The surface this binder covers is a mostly helical face of ATP synthase subunit delta from Mycoplasma. A helix near the start of the target chain and another farther along offer a nonpolar patch bordered by polar and charged side chains. The binder is a 71-residue minibinder.

Target sequence: MNNEVIYNYGLAMFELAKEENQIDIFYDQLNDIEKSLEEEQGFLKVLNSYSLDNEIKYKLIDEVFGDFNQQIINFLKVSSKNHVVNKIINIINAYKAIYYDTKKIKIGYIYTSQSISLEQINELQKAYSHKYQINLKLKNRIDPKLLGGIKIVIDDIVVDNTILNQIEKLKESILND

Starting binder sequence: MSRKPKVTEEDKEEFLEYISEHPISDQVFILLLNAFELFGIDEAKEIYERYLEEGPEAEIELIKELIRYMN

Predicted complex (target, then binder):
């Protein structure tokens, strides 16, 4: 039930973007909105308020996001009017899932003990995209249990160059000798 | 839909009675009220009838129209 609402808004947004040949622009701007809302969660509470007039909420949306695509601004206004603001981030992620599927983009993960730079992520992304002949997007995940090195997971492909795995392989080698 | 019809309380009461014949979700009810406010009673009734016939496909199109024409 909630998943149907999220998917319907996400698909509606994607179809609007596709009709105007703007799926990439929507992707970039929806990512910026998601980041802004995660950094400033009080804004979502204001938009979800029943005590503020919609015109006040629309003015706030215009002040914060006025340089964005008009249909994205309208999406925020419709969400505020209909009190589905608590689903905006989920709707953005539904749009992005449809976008990735349309672009044939595979999502993979880089597991490290400490965060790595965007430049390092981009270098790995280019290398593994070329190696496996896929359109890859890599995201860094921090796993403090890793002792060092990196682990990359793309669907069922696992490249594990962590110190923890190297210790485990050494243990297995000793036990099987 | 560059034109914004003037809606009356009588039209609203008529529309609410019109859509009360079948149970609909709160989300679809809100979308239909938005359609009434934006497009007027005649178009909102047509949208309601299409939703009864087509379900989710009509709901997605309604969301698109609302986003496209929201001021």
């Amino acid at each position: 039930m909630n998943n149907e609402v999220i998917y319907n808004y996400g698909l509606a947004m994607f179809e609007l973007a596709k009709e105007e040949n703007q799926i990439d622009i929507f992707y970039d701007q929806l990512n910026d909105i998601e980041k802004s809302l995660e950094e400033e969660q009080g804004f979502l509470k204001v938009l979800n308020s029943y005590s503020l007039d919609n015109e006040i909420k629309y003015k706030l949306i215009d002040e914060v996001f006025g340089d964005f695509n008009q249909q994205i601004i309208n999406f925020l206004k419709v969400s505020s009017k209909n009190h589905v603001v608590n689903k905006i981030i989920n709707i953005i992620n539904a749009y992005k899932a449809i976008y990735y599927d349309t672009k044939k983009i595979k999502i993979g993960y880089i597991y490290t003990s400490q965060s790595i730079s965007l430049e390092q992520i981009n270098e790995l992304q280019k290398a593994y995209s070329h190696k496996y002949q896929i359109n890859l997007k890599l995201k860094n995940r921090i796993d403090p249990k890793l002792l060092g090195g990196i682990k990359i997971v793309i669907d069922d492909i696992v490249v594990d160059n962590t110190i923890l795995n190297q210790i485990e392989k050494l243990k297995e080698s000793i036990l099987n000798d | 839909m560059s034109r914004k019809p003037k809606v009356t309380e009588e039209d609203k009461e008529e529309f609410l009675e019109y859509i009360s014949e079948h149970p609909i979700s709160d989300q679809v009810f809100i979308l239909l009220l938005n359609a009434f406010e934006l497009f007027g009673i005649d178009e909102a009734k047509e949208i309601y009838e299409r939703y009864l016939e087509e379900g989710p496909e009509a709901e997605i199109e309604l969301i698109k129209e609302l986003i496209r024409y929201m001021n």

The binder's fourth helix lays I60, I63 and I67 along target residues including Y9, A12, L16 and F75, while its K64 and R68 meet the target's acidic edge at E15 and E19. Its second helix reaches target V5, K81 and N82. All structures and binding effects here come from computation, and none has been measured. Each trial makes replacements in the working design, the best binder so far, and is compared with it.

## Trial 1: positions 27, 60, 64 and 67

Does predicted binding survive Q27→G, I60→V, K64→R and I67→V intact? No, it weakens sharply. Glycine gives up glutamine's packing on target V5 and hydrogen bond to Y9. V60 and R64 keep their predecessors' partners, while V67 loses target M13 and Q71 and gains V78. The backbone hydrogen bond from binder M70 to target N74 also disappears. The lost contacts may contribute, but no single replacement can be blamed, and none is kept.

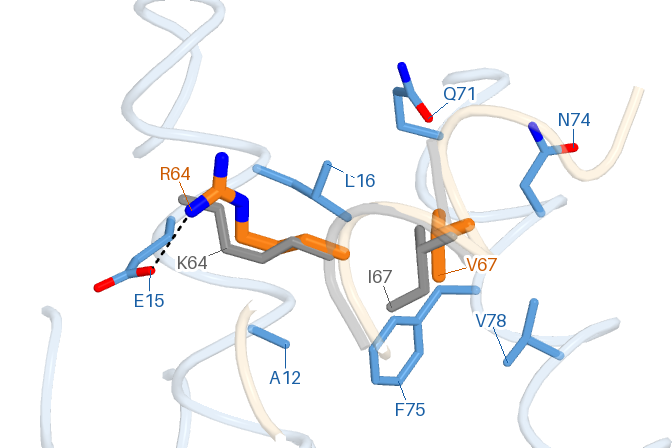
I67→V and K64→R near target A12, E15, L16, N74 and F75, with old side chains gray, new ones orange and target residues blue. Only one of the repeated predictions is pictured each time, with dashes for its possible hydrogen bonds; only those that persist from model to model count as bonds in the text.

## Trial 2: position 27

Does Q27→D impair predicted binding to the target? No, it is left essentially intact. The shorter aspartate, in the second helix, still rests against target V5 but makes no hydrogen bond to Y9, which suggests that this bond is dispensable. With nothing gained, the working design keeps Q27.

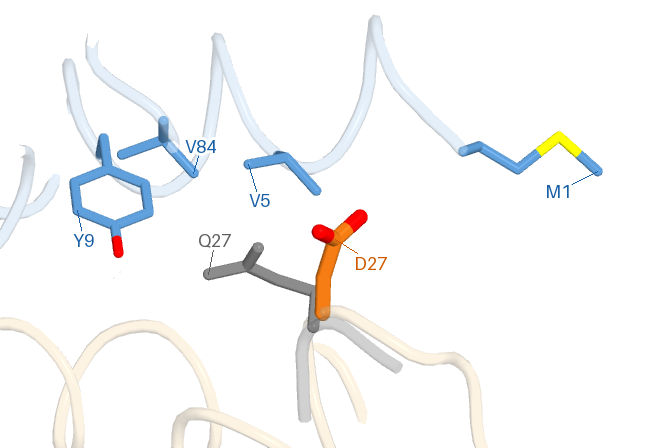
Q27→D with target M1, V5, Y9 and V84.

## Trial 3: position 30

Does I30→V reduce how well the binder is predicted to hold on? No, the modelled hold is about the same. Both branched side chains lie against target N82 from the second helix, so isoleucine's extra carbon seems to add little. I30 stays.

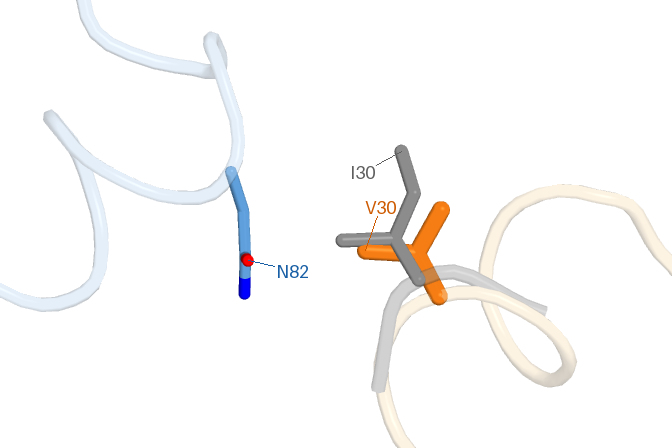
I30→V beside target N82.

## Trial 4: positions 27, 64, 70 and 71

If we introduce Q27→E, K64→N, M70→A and N71→F, should we expect the binder to improve? No, expect a steep decline. The variant has no reliable modelled placement, so its contacts are unknown. Neutral asparagine cannot reproduce lysine's salt bridges to target E15 and E19, and alanine lacks methionine's reach over N74, K77 and V78. Either could matter, as could the other replacements, and all are discarded.

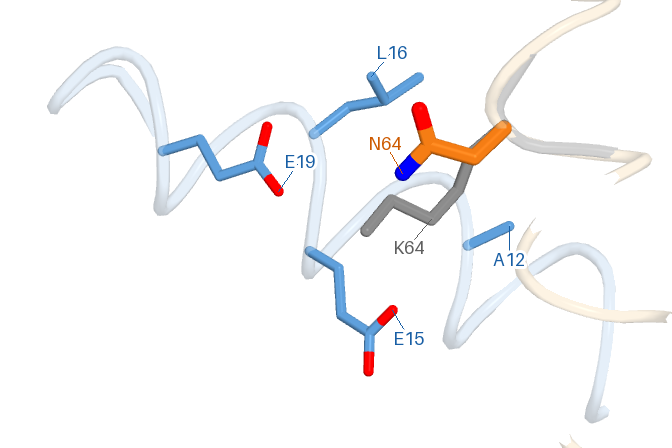
K64→N with target A12, E15, L16 and E19.

## Trial 5: positions 27, 63, 67 and 68

Would Q27→R, I63→V, I67→L and R68→V be a step backward? Yes, predicted binding worsens greatly, and how the chains would meet is uncertain. Valine at 68 removes the charge that pairs with target E19, while the replacements at 63 and 67 reshape side chains that cover A12 and L16. Their effects cannot be separated from each other or from that of R27, and the working design stands.

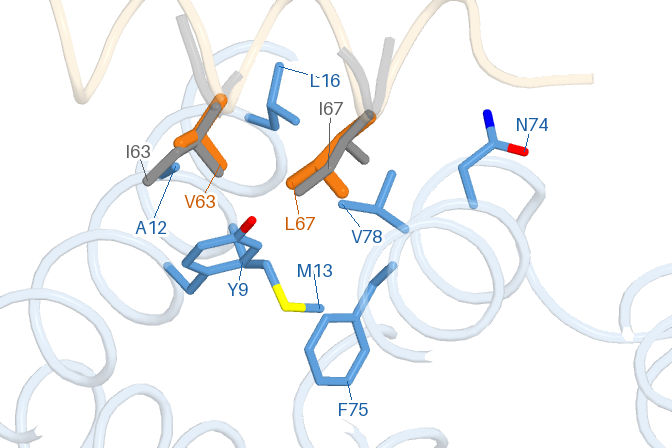
I67→L and I63→V with target Y9, A12, M13, L16, N74, F75 and V78.

## Trial 6: position 59

Does E59→L weaken predicted binding? No, it looks unaffected. Glutamate and leucine alike only graze target N8 from the fourth helix, so a nonpolar side chain apparently finds little to cover here. Binder N34 stops packing against target K81, without evident cost. E59 is retained.

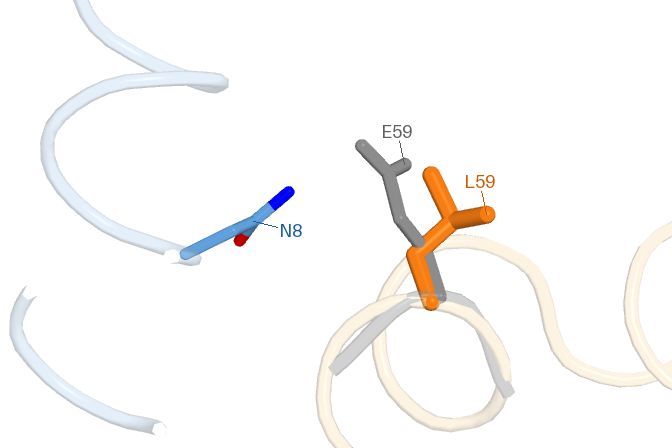
E59→L beside target N8.

## Trial 7: position 27

Does predicted binding survive Q27→L intact? No, it weakens. Leucine loses the hydrogen bond to target Y9 and merely brushes V5 and N8. Aspartate also lacks that bond yet is tolerated, so poorer packing on V5 is the likelier cause. Being nonpolar does not guarantee a fit, and Q27 remains.

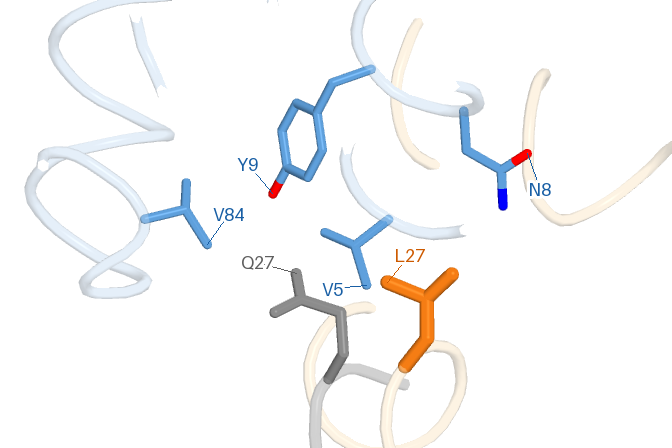
Q27→L with target V5, N8, Y9 and V84.

## Trial 8: position 50

Does R50→N impair the binder's computed affinity? No, it is virtually unchanged. This position in the third helix makes no lasting contact with the target as either residue, which is probably why removing its charge matters so little. The replacement is not adopted.

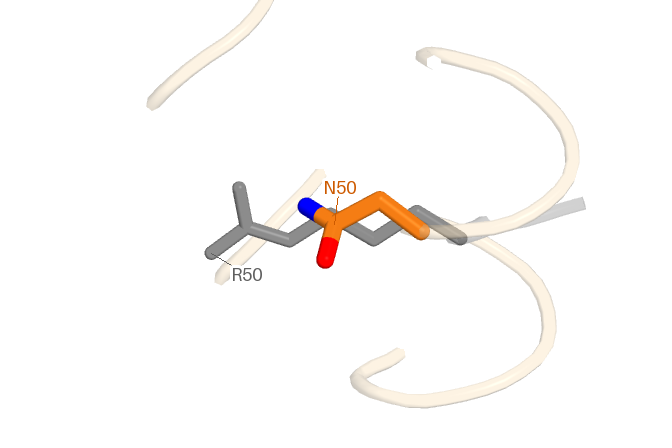
R50→N, with no target residue close enough to be drawn.

## Trial 9: position 37

If I may ask, does E37→H loosen the binder's predicted hold? Yes, the modelled hold is reduced. Glutamate in the second helix forms a salt bridge with target K81, whereas histidine carries no negative charge and finds no steady partner. Losing that charge pair is the natural explanation, and E37 stays.

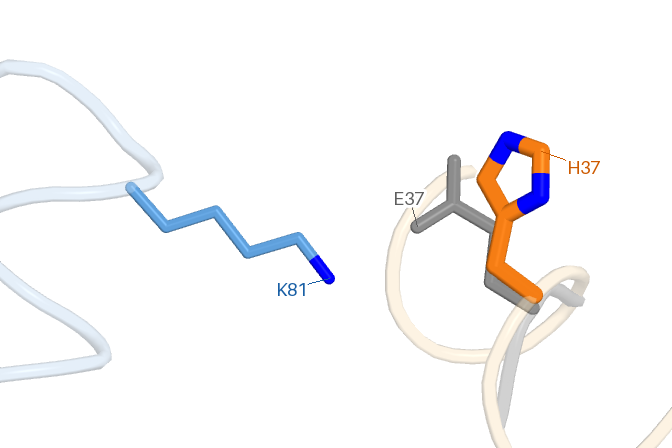
E37→H beside target K81.

## Trial 10: positions 59, 64, 67 and 70

If we introduce E59→N, K64→F, I67→Q and M70→T, should we expect tighter binding? No, expect a large decline, with no trustworthy model of the complex. Phenylalanine cannot form salt bridges with target E15 and E19, and glutamine puts a polar amide where isoleucine sits against M13, L16 and F75. Both are plausible liabilities, but neither is tested alone. The whole set is dropped.

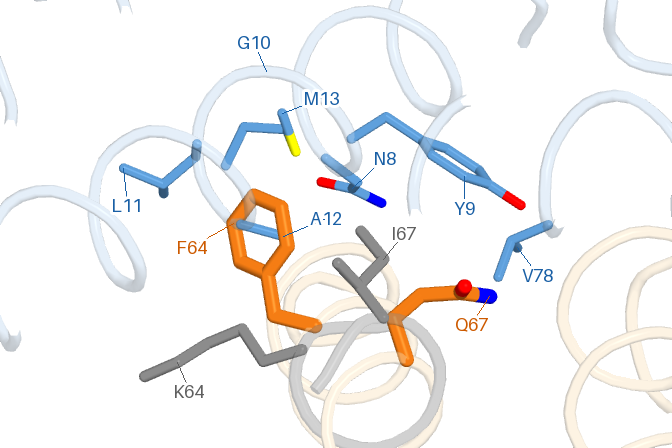
I67→Q and K64→F, with the variant laid onto the working design's pose, near target N8, Y9, L11, A12, M13 and V78.

## Trial 11: position 66

Would L66→F be a step backward for this binder? Yes, predicted binding worsens. Leucine hardly reaches target V78, and the larger ring does settle against it, but neighboring binder I67 stops packing on target N74. The added bulk may disturb how the fourth helix sits, costing more than the new contact earns. L66 is kept.

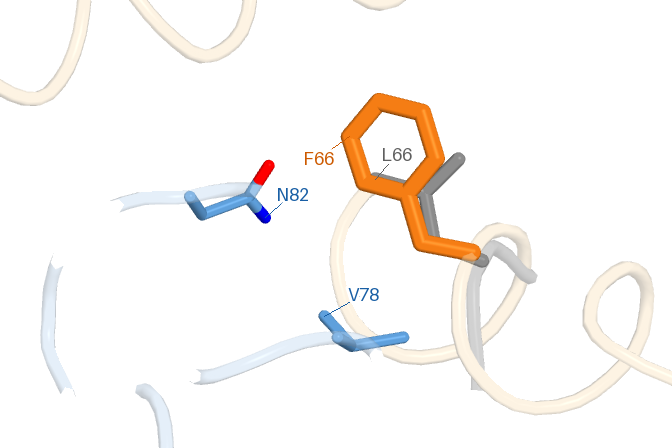
L66→F with target V78 and N82.

## Trial 12: position 67

Does I67→V weaken predicted binding? No, it looks much the same. Valine gives up target M13 and Q71 but keeps L16, F75 and N74, including the backbone hydrogen bond to N74. Both it and binder L66 now pack against target V78, which may compensate. This replacement alone therefore does not account for the decline in trial 1. The working design keeps I67.

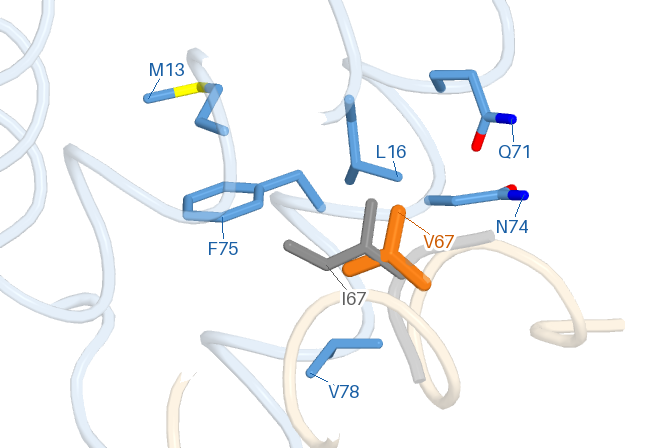
I67→V with target M13, L16, Q71, N74, F75 and V78.

## Trial 13: position 56

Does predicted binding survive P56→Q intact? Yes, and it improves. Proline, near the start of the fourth helix, has no steady contact with the target. Glutamine extends to target N8, packing against it and forming a hydrogen bond. Amides can both donate and accept hydrogen bonds, so this pairing plausibly explains the gain. Q56 enters the working design.

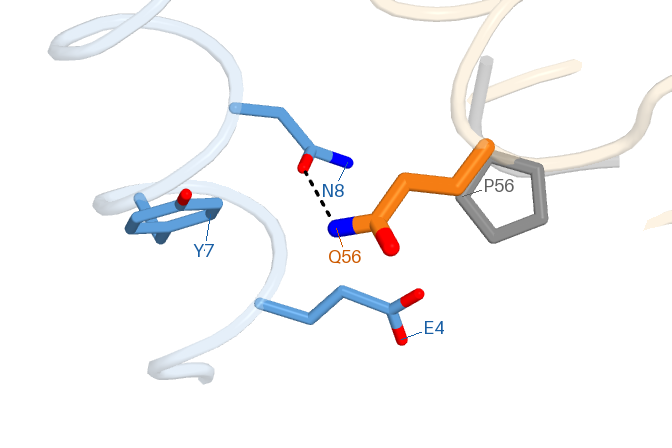
P56→Q with target E4, Y7 and N8.

## Trial 14: position 39

Does F39→L impair predicted binding to the target? Yes, it is impaired. Neither residue makes steady contact with the target from this spot in the second helix, so the contacts offer no explanation. The ring may help support the binder's own fold, though that is conjecture. F39 stays.

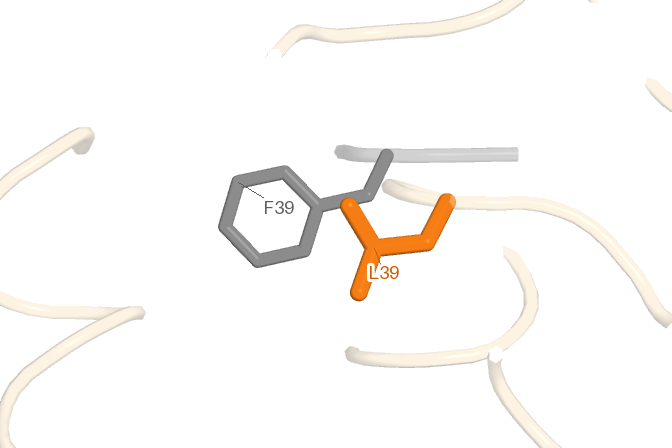
F39→L, with no target residue near enough to be shown.

## Trial 15: positions 27, 37, 61 and 63

Do Q27→S, E37→P, E61→I and I63→V reduce how well the binder is expected to hold on? Yes, the predicted hold is greatly reduced, and no dependable arrangement of the complex emerges. Isoleucine at 61 removes a negative charge near target E15, which might help. However, proline at 37 forfeits the salt bridge to target K81 and can distort a helix, while the shorter residues at 27 and 63 may pack less well. The cause is not isolated, and none is carried forward.

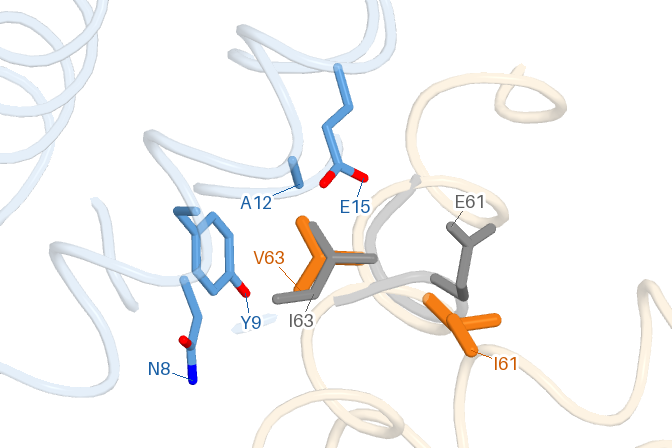
I63→V and E61→I with target N8, Y9, A12 and E15.

## Trial 16: positions 27, 31, 34 and 67

If we introduce Q27→W, L31→A, N34→S and I67→V, should we expect the binder to improve? Yes, improvement is expected. Tryptophan lacks the hydrogen bond to target Y9, but its broad ring covers both V5 and V84. A31 only skims target N82, much as leucine does, and S34 preserves asparagine's packing on K81 and hydrogen bond to N82. V67 again releases target M13 and Q71, while binder L66 and R68 pick up packing on target V78 and L16, respectively.

Tryptophan's wider coverage is a tempting explanation, especially as I67→V alone changes little, but the gain belongs to the group. All four replacements join the working design.

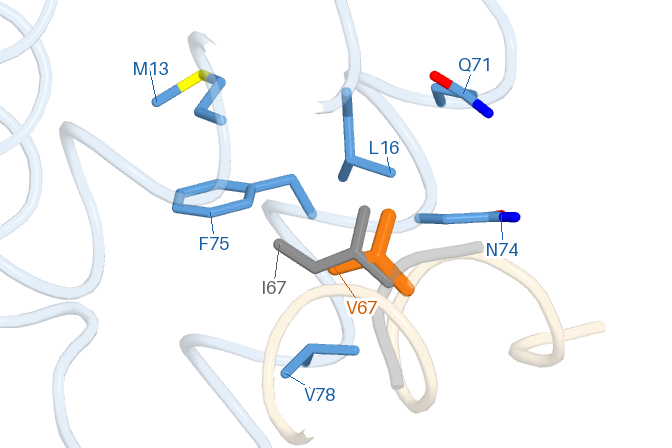
I67→V with target M13, L16, Q71, N74, F75 and V78.

## What this target wants

The best design overall comes from trial 16 and carries Q27→W, L31→A, N34→S, P56→Q and I67→V. It is predicted to bind better than the starting design, and its interface is modelled with confidence.

Final binder sequence: MSRKPKVTEEDKEEFLEYISEHPISDWVFIALLSAFELFGIDEAKEIYERYLEEGQEAEIELIKELVRYMN

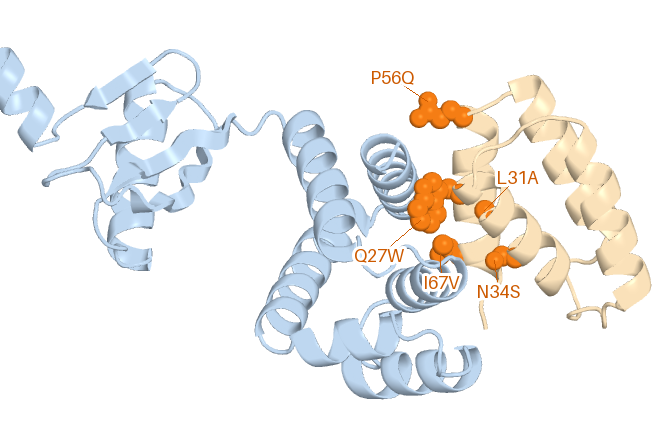
The whole final complex, with the target pale blue, the binder pale orange and side chains that differ from the start as orange spheres.

The predictions favor a fourth helix that presents branched nonpolar side chains at 60, 63 and 67 to the patch around target A12, L16 and F75, with either isoleucine or valine at 67. Binder L66 and M70 extend the packing over target V78. Glutamine at 56 supplies a hydrogen bond to target N8, the clearest gain from a single replacement. Positive side chains at binder 64 and 68 complement target E15 and E19, though neither position is tested alone.

On the second helix, the predictions favor a negative charge at 37 for target K81, a polar residue at 34 that can hydrogen bond to N82, and a side chain at 27 that packs well on V5, as tryptophan does in the best design. Binder positions 30, 50 and 59 tolerate the replacements tried.

They disfavor leucine at 27, histidine at 37, phenylalanine at 66 and leucine at 39, even though that position makes no steady contact with the target. Combinations that remove a salt bridge while also altering packing residues fare especially badly in the models and are best avoided.